# An antibody against the helical face of HPr

One glutamate on a helix of the phosphocarrier protein HPr, from Eubacteriales, stood out in the starting complex, ringed by aromatic and polar side chains of the antibody's heavy chain. No affinity measurements back this account: structures and outcomes alike were computed.

Target sequence: MTTRKVIAADIESRYEAPGAELVRIACQFQSRIMLKSGDMHINAKSIMGMMAFRPSKGMEIEITAEGDDEEEAVIGIEAFLKNDQVR

Starting antibody Fv: VH: QVQLVQSGAEVKKPGASVKVSCKASGYDFTSYWIHWVRQAPGQGLEWMGYIHPKRDVKKYNEKFKGKATMTSDTSASTAYMELSSLRSDDTAVYYCARDNLINNLLLLYWGQGTTVTVSS VL: DIVMTQSPSTLSASVGDRVTITCKASQSINSWLAWYQQKPGKAPKLLISDASKLKSGVPSRFSGSGSGTEFTLTISSLQPDDFATYFCQQSLRIIATFGQGTKLEIK

The two are predicted to dock like this:
């Protein structure tokens, strides 16, 4: 099980629907992925959970992944939330 | 510019080992996955594994466990792949490649390839 | 493991032709599929990610489509520079797997 904390960048500037895109990105991984912020914690692969979670700039998000690709999942989701400009 | 420059061609005898290098420039080497892909003469692409230099996380294609060993030297911005107990069917071009992090299986940048020839 | 199967293995075509290469996955990969172009003696080059997203700098005559288990790469009007070998690759699972390749040759 791998856990990382990240502060979300301005992901709305890059993505029209950043929550939906995050669900799509999360679904590429085999691992179970949970996002936590404050009292909310949701399954990153659930569109319903993500709509309630509403990831946005400045939000402190704890990413927890468990499975065979848990490191890959945490790194990929962190890269999305940091709005990394991968060239 | 992102660039991956691999070591030169190698000719080896069966039973020897070889260590191929992949020097990265133009980006933060420690933050991205480095993949290794082989291509036997006239054949397709075969994924061998990947390594994350900073986290030292490694994944191998099961076919290459015990044959290939991936390492990195972050101070030199260089990834390595060592092949042991070489056989004639290890003759191939070996590529290193860098991912895009969000999808670590997408291979955006490739080295020029290193030809390893194993013959008596 | 997800097996990626390309067809045809070899395709002969003329400049100006519309060509289509097919890639099938042994199980659903949703839209997590990439296409690469490789010329003799060169490393592969990424053309398309996510089944249909063209990489920056790739000519618009290239297009990709499909989801689930069946995918196509289409070149709408073949140019001399397009004679190469093409590989599909699933990007869904922990390990990458490639199709066996399609060699596109001048007729």
């Amino acid at each position: 099980m791998t856990t990382r904390k990240v502060i979300a960048a301005d992901i709305e500037s890059r993505y029209e629907a950043p929550g939906a895109e995050l669900v799509r990105i999360a679904c590429q991984f085999q691992s179970r992925i949970m996002l936590k912020s404050g009292d909310m914690h949701i399954n990153a692969k659930s569109i319903m959970g993500m709509m309630a979670f509403r990831p946005s700039k400045g939000m402190e998000i704890e990413i927890t992944a468990e499975g065979d690709d848990e490191e890959e999942a945490v790194i990929g989701i962190e890269a999305f939330l940091k709005n990394d400009q991968v060239r | 510019q992102v660039q991956l420059v691999q070591s030169g061609a190698e000719v080896k005898k069966p039973g020897a080992s070889v260590k191929v290098s992949c020097k990265a420039s133009g980006y933060d080497f420690t933050s991205y996955w480095i993949h290794w892909v082989r291509q036997a003469p006239g054949q397709g692409l075969e994924w061998m594994g990947y390594i994350h230099p900073k986290r030292d996380v490694k994944k191998y294609n099961e076919k290459f466990k015990g044959k290939a060993t991936m390492t990195s030297d972050t101070s030199a911005s260089t990834a390595y792949m060592e092949l042991s107990s070489l056989r004639s069917d290890d003759t191939a071009v070996y590529y290193c490649a860098r991912d895009n992090l969000i999808n670590n299986l997408l291979l955006l940048y490739w080295g020029q390839g290193t030809t390893v020839t194993v013959s008596s | 493991d997800i097996v990626m199967t390309q067809s045809p293995s070899t395709l002969s075509a003329s400049v100006g032709d519309r060509v289509t290469i097919t890639c099938k996955a042994s199980q659903s990969i949703n839209s997590w599929l990439a296409w690469y172009q490789q010329k003799p003696g060169k490393a592969p080059k990424l053309l398309i990610s996510d089944a249909s997203k063209l990489k920056s700098g790739v000519p618009s005559r290239f297009s990709g489509s499909g989801s689930g288990t069946e995918f196509t790469l289409t070149i709408s009007s073949l140019q001399p520079d397009d004679f190469a070998t093409y590989f599909c690759q699933q990007s869904l699972r922990i390990i990458a797997t490639f199709g066996q390749g399609t060699k596109l040759e001048i007729k």

Antibody residues are marked HC for the heavy chain or LC for the light chain, numbered sequentially along each. Unmarked residues, such as that glutamate, E72, belong to the target. Each design was made from, and compared with, the best one so far, called the parent.

## The heavy-chain loops and the helices

The first design carried HC L101→F, replacing a CDR-H3 leucine that lay against A79. In the prediction, this seemed to diminish affinity. The ring settled against F29 and G76 instead, which suggested that in these surroundings it could not simply take over the leucine's seat.

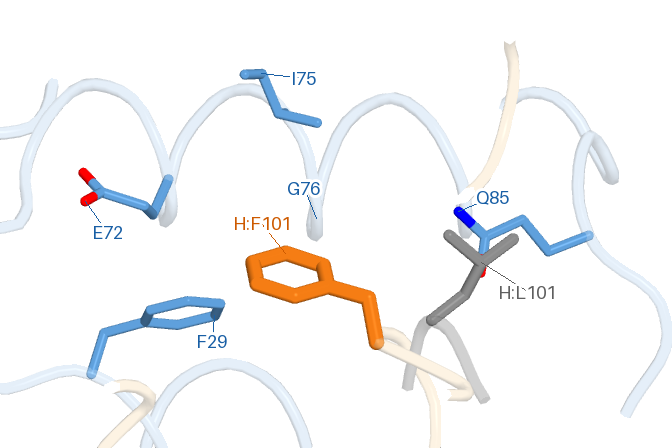
HC L101→F near F29 and G76, with the old binder laid onto the new pose, the old side chain gray, the new one orange and target residues blue. These views use one predicted model apiece and draw its polar contacts as dashes; only those that persist from model to model count as bonds in the text.

Next came HC R55→A, HC V57→K, HC Y109→E and LC L92→Y together. The arginine had paired with E71 and E78, the valine touched E71, the tyrosine hydrogen-bonded to the R87 backbone, and the leucine rested on Q28. Put simply, this antibody was predicted to stick less tightly. The new lysine took over a salt bridge to E71, but the links to E78 and R87 went, and the new tyrosine only grazed Q28. Any of those losses might have mattered.

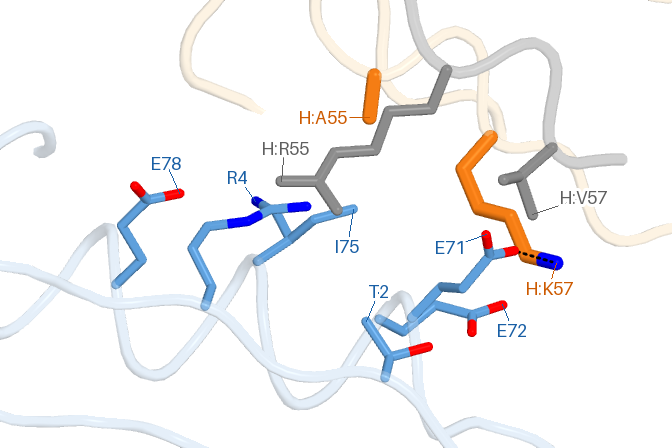
HC R55→A and HC V57→K beside R4, E71, E72, I75 and E78.

Another design combined HC Y32→W, HC Y50→R, HC I102→V and LC D50→E. In the parent, HC Y32 brushed V86, HC Y50 hydrogen-bonded to E72, HC I102 nestled among I25, A79 and F80, and LC D50 paired with R24. The computed verdict was a much poorer binder. The complex could not be modelled reliably, so no contacts were available to explain it.

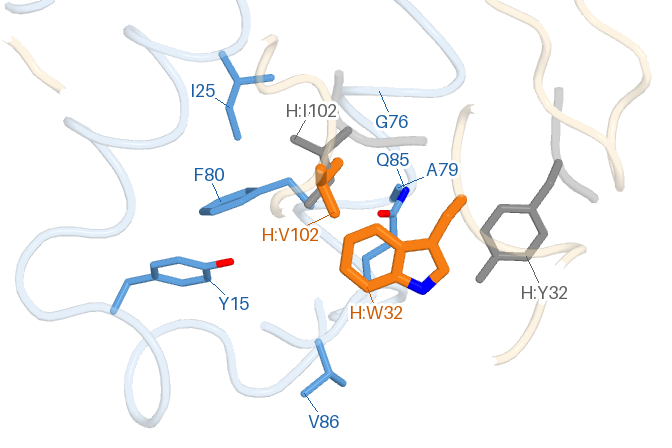
HC I102→V and HC Y32→W with I25, A79, F80 and V86.

HC I102→P changed only the isoleucine, which besides its hydrophobic contacts made a backbone hydrogen bond to Q28. Predicted affinity seemed to fall sharply, and no dependable binding pose emerged. Proline lacks an amide hydrogen and restricts the backbone, so it may have upset the loop's shape as well as its packing.

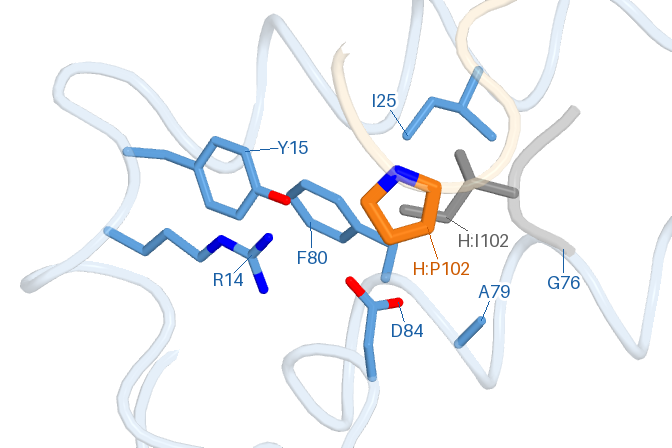
HC I102→P among Y15, I25, A79 and F80.

HC I102→R was then tried with HC Y50→F, LC S31→M and LC I94→L. Besides the hydrophobic patch, these positions had met E72, the edge of R24, and D69, respectively. The set was predicted to loosen the grip greatly, and the antibody's placement became uncertain. A charge in a greasy patch and the loss of the hydroxyl that bonded E72 were both plausible causes, but neither was tested alone.

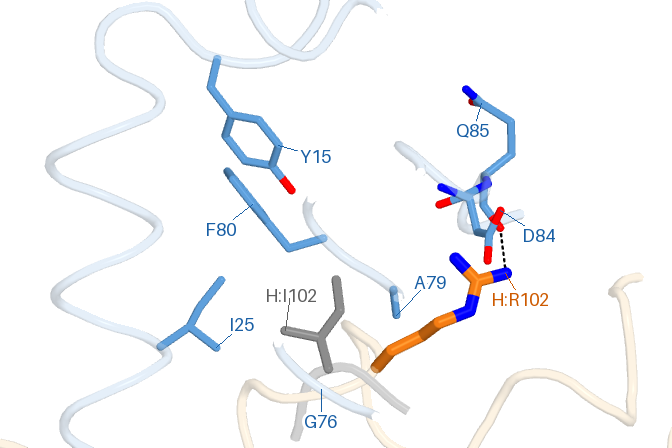
HC I102→R with Y15, I25, A79 and F80.

## The light chain and CDR-H3 around Q28

LC W32→F trimmed a CDR-L1 ring that lay across R24, I25 and Q28. By the calculation this was probably a better binder, and it became the parent. The phenylalanine still covered R24 and Q28. The smaller ring may have fitted more comfortably, though no new contact accounted for the gain.

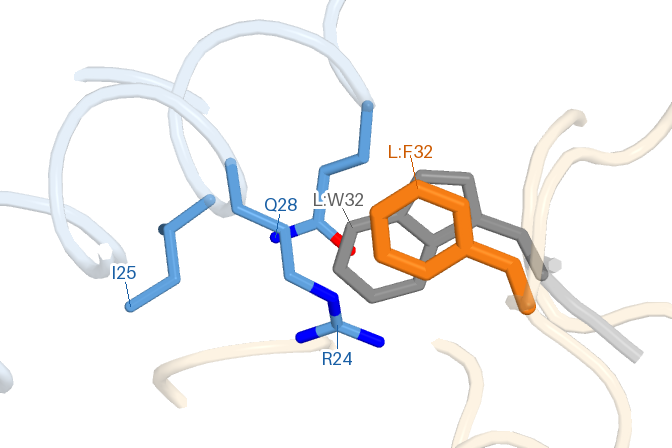
LC W32→F against R24, I25 and Q28.

The following design joined HC L101→F, HC N104→Y, LC K55→E and LC L92→Y. HC L101 had touched A79, HC N104 lay on E72 and LC L92 on Q28, while LC K55 had no lasting partner. The combination seemed to enhance predicted affinity, and all four replacements were carried forward.

HC Y104 now spanned F29 and E72, HC F101 met A79 and D84, and LC Y92 kept to Q28, although LC E55 still touched nothing steadily. HC I102 gave up its hydrogen bond to Q28, while LC S91 gained one there and LC R93 bonded to the C27 backbone. No single replacement could take the credit. Two had already appeared in poorer designs, so their company probably mattered.

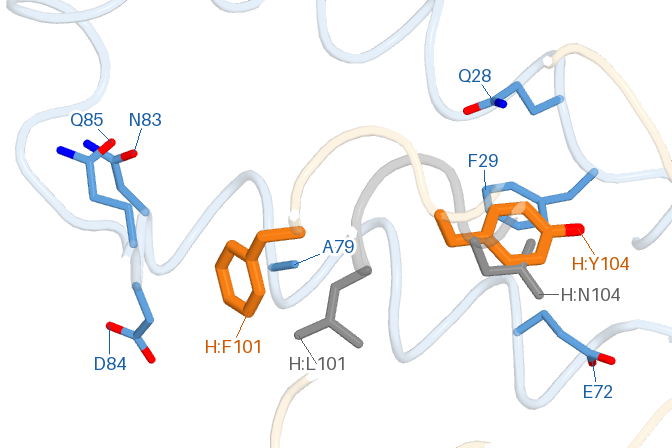
HC L101→F and HC N104→Y with F29, E72, A79 and D84.

## CDR-H2 and the two CDR3 loops

HC V57→N put an amide where valine now rested on E71 and E72. In short, the antibody was expected to hold less tightly. The asparagine hydrogen-bonded to both glutamates, but the antibody shifted, parting HC K59 from D68, HC I102 from F80 and LC S31 from R24. The local bonds apparently did not repay the disturbance elsewhere.

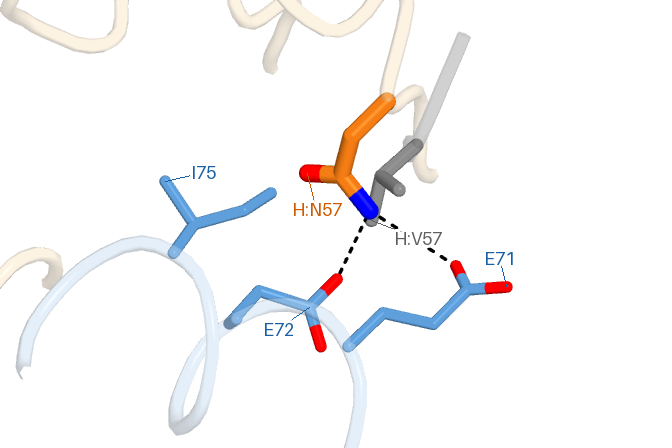
HC V57→N beside E71, E72 and I75.

LC Y92→N removed the CDR-L3 ring that leaned on Q28. The model made this a probably weaker binder. Asparagine only skimmed the surface, and the neighbouring bonds from LC S91 to Q28 and LC R93 to C27 disappeared, though CDR-H3 gained backbone bonds to Q28. The tyrosine may have helped to seat its whole loop.

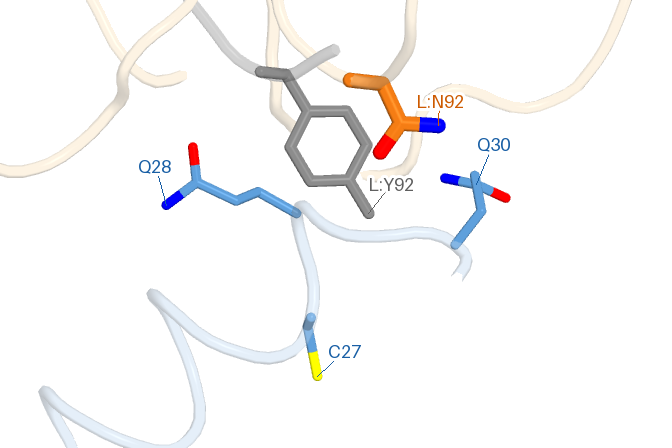
LC Y92→N near C27, Q28 and Q30.

Charged replacements followed: HC R55→E, HC N100→E, HC Y104→R and LC Y92→R. HC R55 had lain on I75 near R4, HC N100 had no regular contact, and the tyrosines between them covered F29, E72 and Q28. Computed affinity seemed to drop steeply. HC E55 paired with R4 but also faced the like charge of E78, neither new arginine made much contact, and the pose moved. Losing the aromatic packing was a likely contributor.

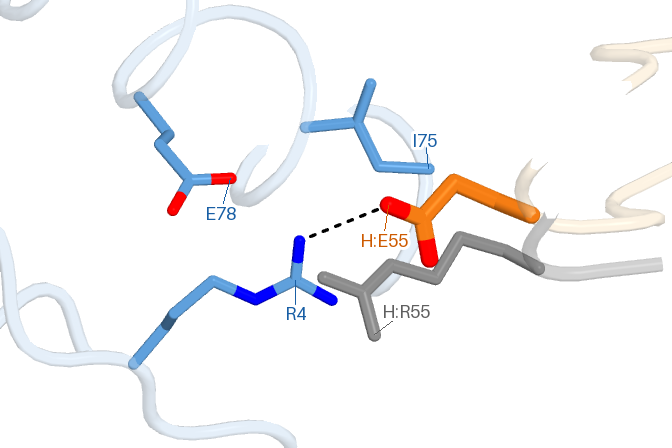
HC R55→E with R4, I75 and E78.

HC Y104→P singled out the tyrosine spanning F29 and E72. Put simply, the modelled antibody stuck far less tightly. Proline reached neither residue and scarcely met Q28. That argued for the ring's importance, although a constrained backbone could have added to the cost.

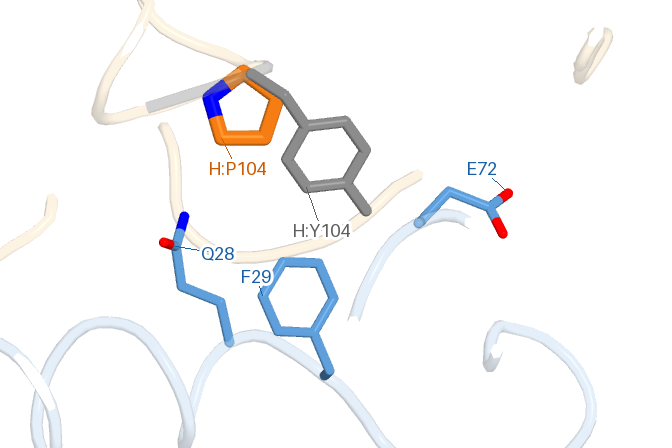
HC Y104→P near Q28, F29 and E72.

HC V57→K, now on its own, exchanged the valine on E71 and E72 for a positive side chain. The prediction pointed to a poorer binder. Lysine lay along E71 without forming a salt bridge and lost touch with E72. Taken with the asparagine result, this suggested that a compact nonpolar residue suited the spot despite its acidic neighbours.

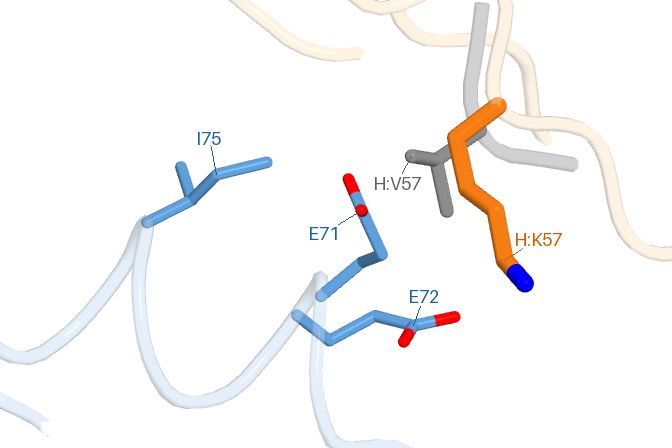
HC V57→K beside E71, E72 and I75.

HC F101→Q replaced the ring lying against A79 and D84. It seemed to leave predicted affinity intact, and the parent was kept. Glutamine still reached A79, and HC I102 regained contact there too. An aromatic ring therefore appeared dispensable at this position.

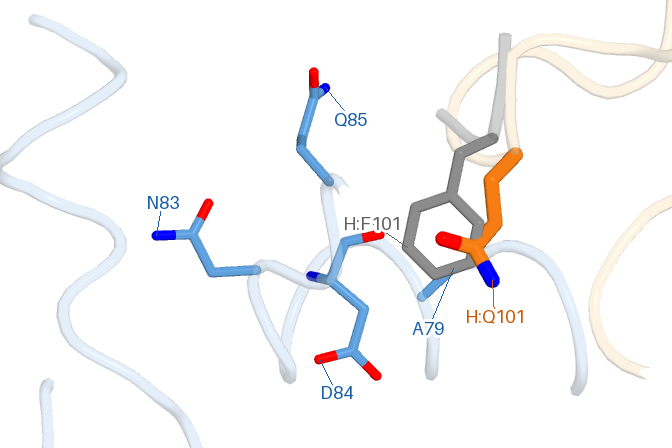
HC F101→Q with A79, N83, D84 and Q85.

The next design brought together HC Y32→L, HC K59→L, HC I102→L and LC F32→N. The tyrosine had held V86, the lysine bonded to D68 and E72, the isoleucine touched F80, and the phenylalanine covered R24, I25 and Q28. This antibody was predicted to hold on far more weakly, and no trustworthy arrangement of the complex was found. With so many contacts altered, the blame could not be assigned, although every design that replaced HC I102 had ended this way.

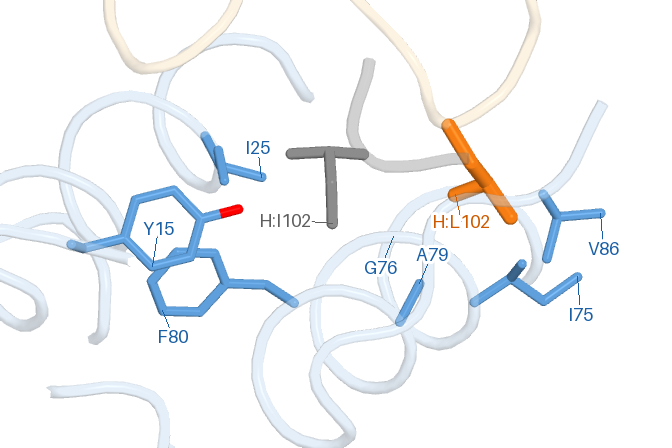
HC I102→L among Y15, I25, A79 and F80.

## The target's C-terminal tail and the rim

HC N100→D added a negative charge at a CDR-H3 position with no steady partner. The calculation marked it as probably a better binder, and it became the parent. The aspartate formed a salt bridge with R87, while HC S31 and HC Y32 engaged Q85 and HC F101 reached R14. Since aspartate and asparagine are nearly the same size, charge was the likely cause, perhaps by drawing the tail against the antibody. Glutamate here had made no such bridge, but it had come with other replacements and a shifted pose.

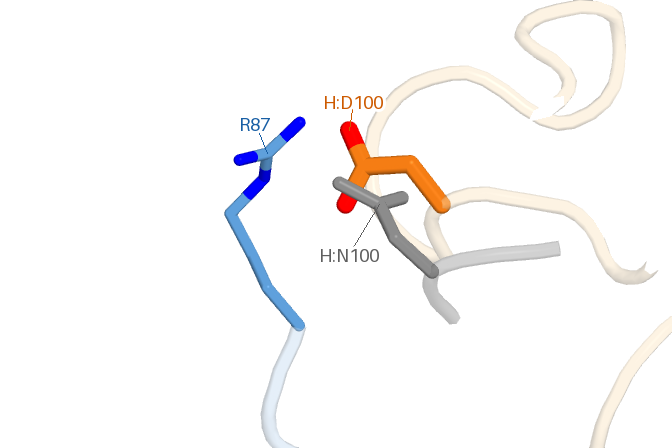
HC N100→D beside R87.

HC S31→D altered a CDR-H1 serine whose backbone bonded to Q85. Modelled affinity seemed about unchanged, so the serine stayed. Aspartate kept the bond and added some packing on Q85, while HC I102 lost touch with Y15. A bond made through the backbone could presumably tolerate either small side chain.

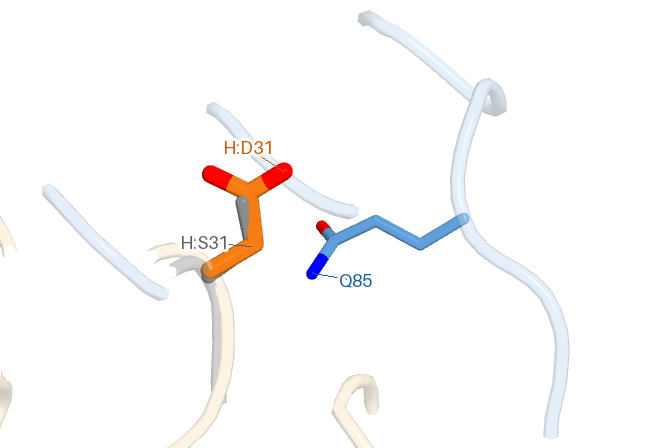
HC S31→D beside Q85.

HC S31→H was combined with HC Y109→E, LC Y92→F and LC R93→M. The serine had bonded to Q85, HC Y109 grazed R87, LC Y92 rested on Q28, and LC R93 bonded to the backbone of C27 and Q28. In plain terms, the predicted grip was much weaker. Methionine kept only a contact with Q30, the phenylalanine and histidine hardly met the target, the glutamate found no partner, and HC D100 lost its bridge to R87. Polar links thus failed in two separate regions, and either could have contributed.

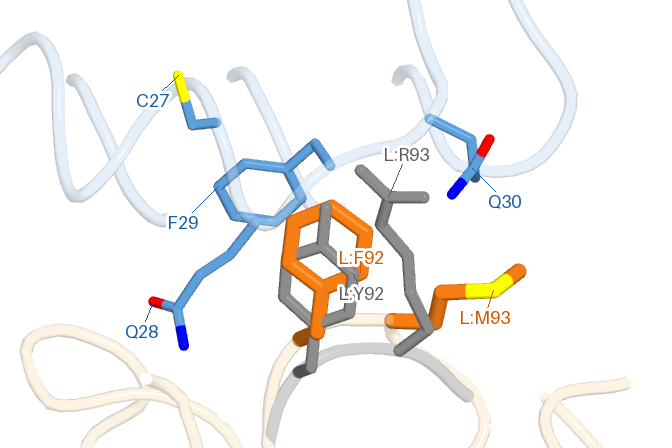
LC R93→M and LC Y92→F with C27, Q28, F29 and Q30.

HC R55→Y replaced the arginine that lay on I75 and paired with E78, close to the like charge of R4. This was probably a neutral change for predicted binding, and the parent stood. Tyrosine stayed on I75 and both hydrogen-bonded to and leaned on R4. That contact and the relief of repulsion may have offset the lost salt bridge.

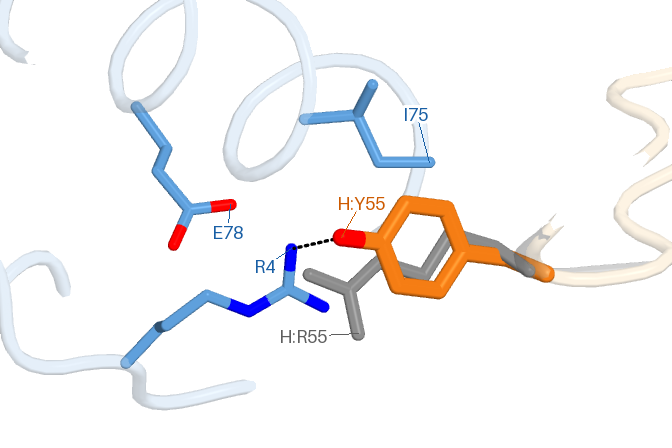
HC R55→Y with R4, I75 and E78.

## The interface as a whole

The best design carried HC N100→D, HC L101→F, HC N104→Y, LC W32→F, LC K55→E and LC L92→Y. It was predicted to bind far better than the starting antibody, with a confidently modelled interface.

Its sequence: VH: QVQLVQSGAEVKKPGASVKVSCKASGYDFTSYWIHWVRQAPGQGLEWMGYIHPKRDVKKYNEKFKGKATMTSDTSASTAYMELSSLRSDDTAVYYCARDDFINYLLLLYWGQGTTVTVSS VL: DIVMTQSPSTLSASVGDRVTITCKASQSINSFLAWYQQKPGKAPKLLISDASKLESGVPSRFSGSGSGTEFTLTISSLQPDDFATYFCQQSYRIIATFGQGTKLEIK

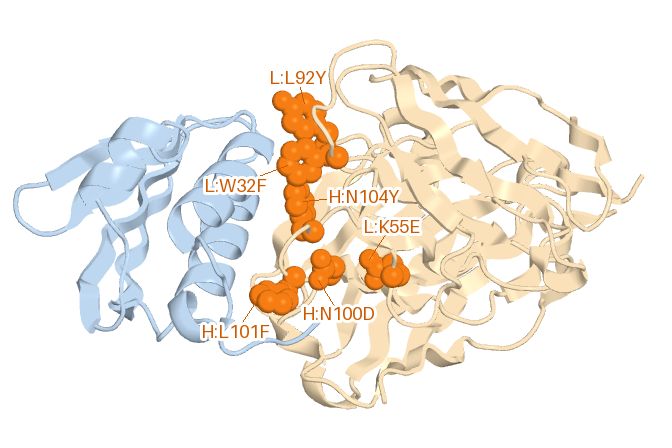
The whole final complex, with the target pale blue, the antibody pale orange and side chains that differ from the start as orange spheres.

At the centre, the predictions favored isoleucine at HC 102 against the hydrophobic patch around Y15 and I25, and tyrosine at HC 104 across Q28, F29 and E72. Around Q28 they preferred phenylalanine to tryptophan at LC 32 and tyrosine to asparagine at LC 92, with LC R93 bonding to the target's backbone. At the tail they favored aspartate at HC 100 facing R87, which LC E55 also paired with in the final model. HC W33, HC Y50 and HC K59 remained around E72, and LC D50 on R24, though none was tested alone.

There was latitude for glutamine at HC 101, aspartate at HC 31 and tyrosine at HC 55. The predictions disfavored proline at HC 102 or HC 104, asparagine or lysine in place of the small valine at HC 57, and combinations that stripped away several established contacts at once.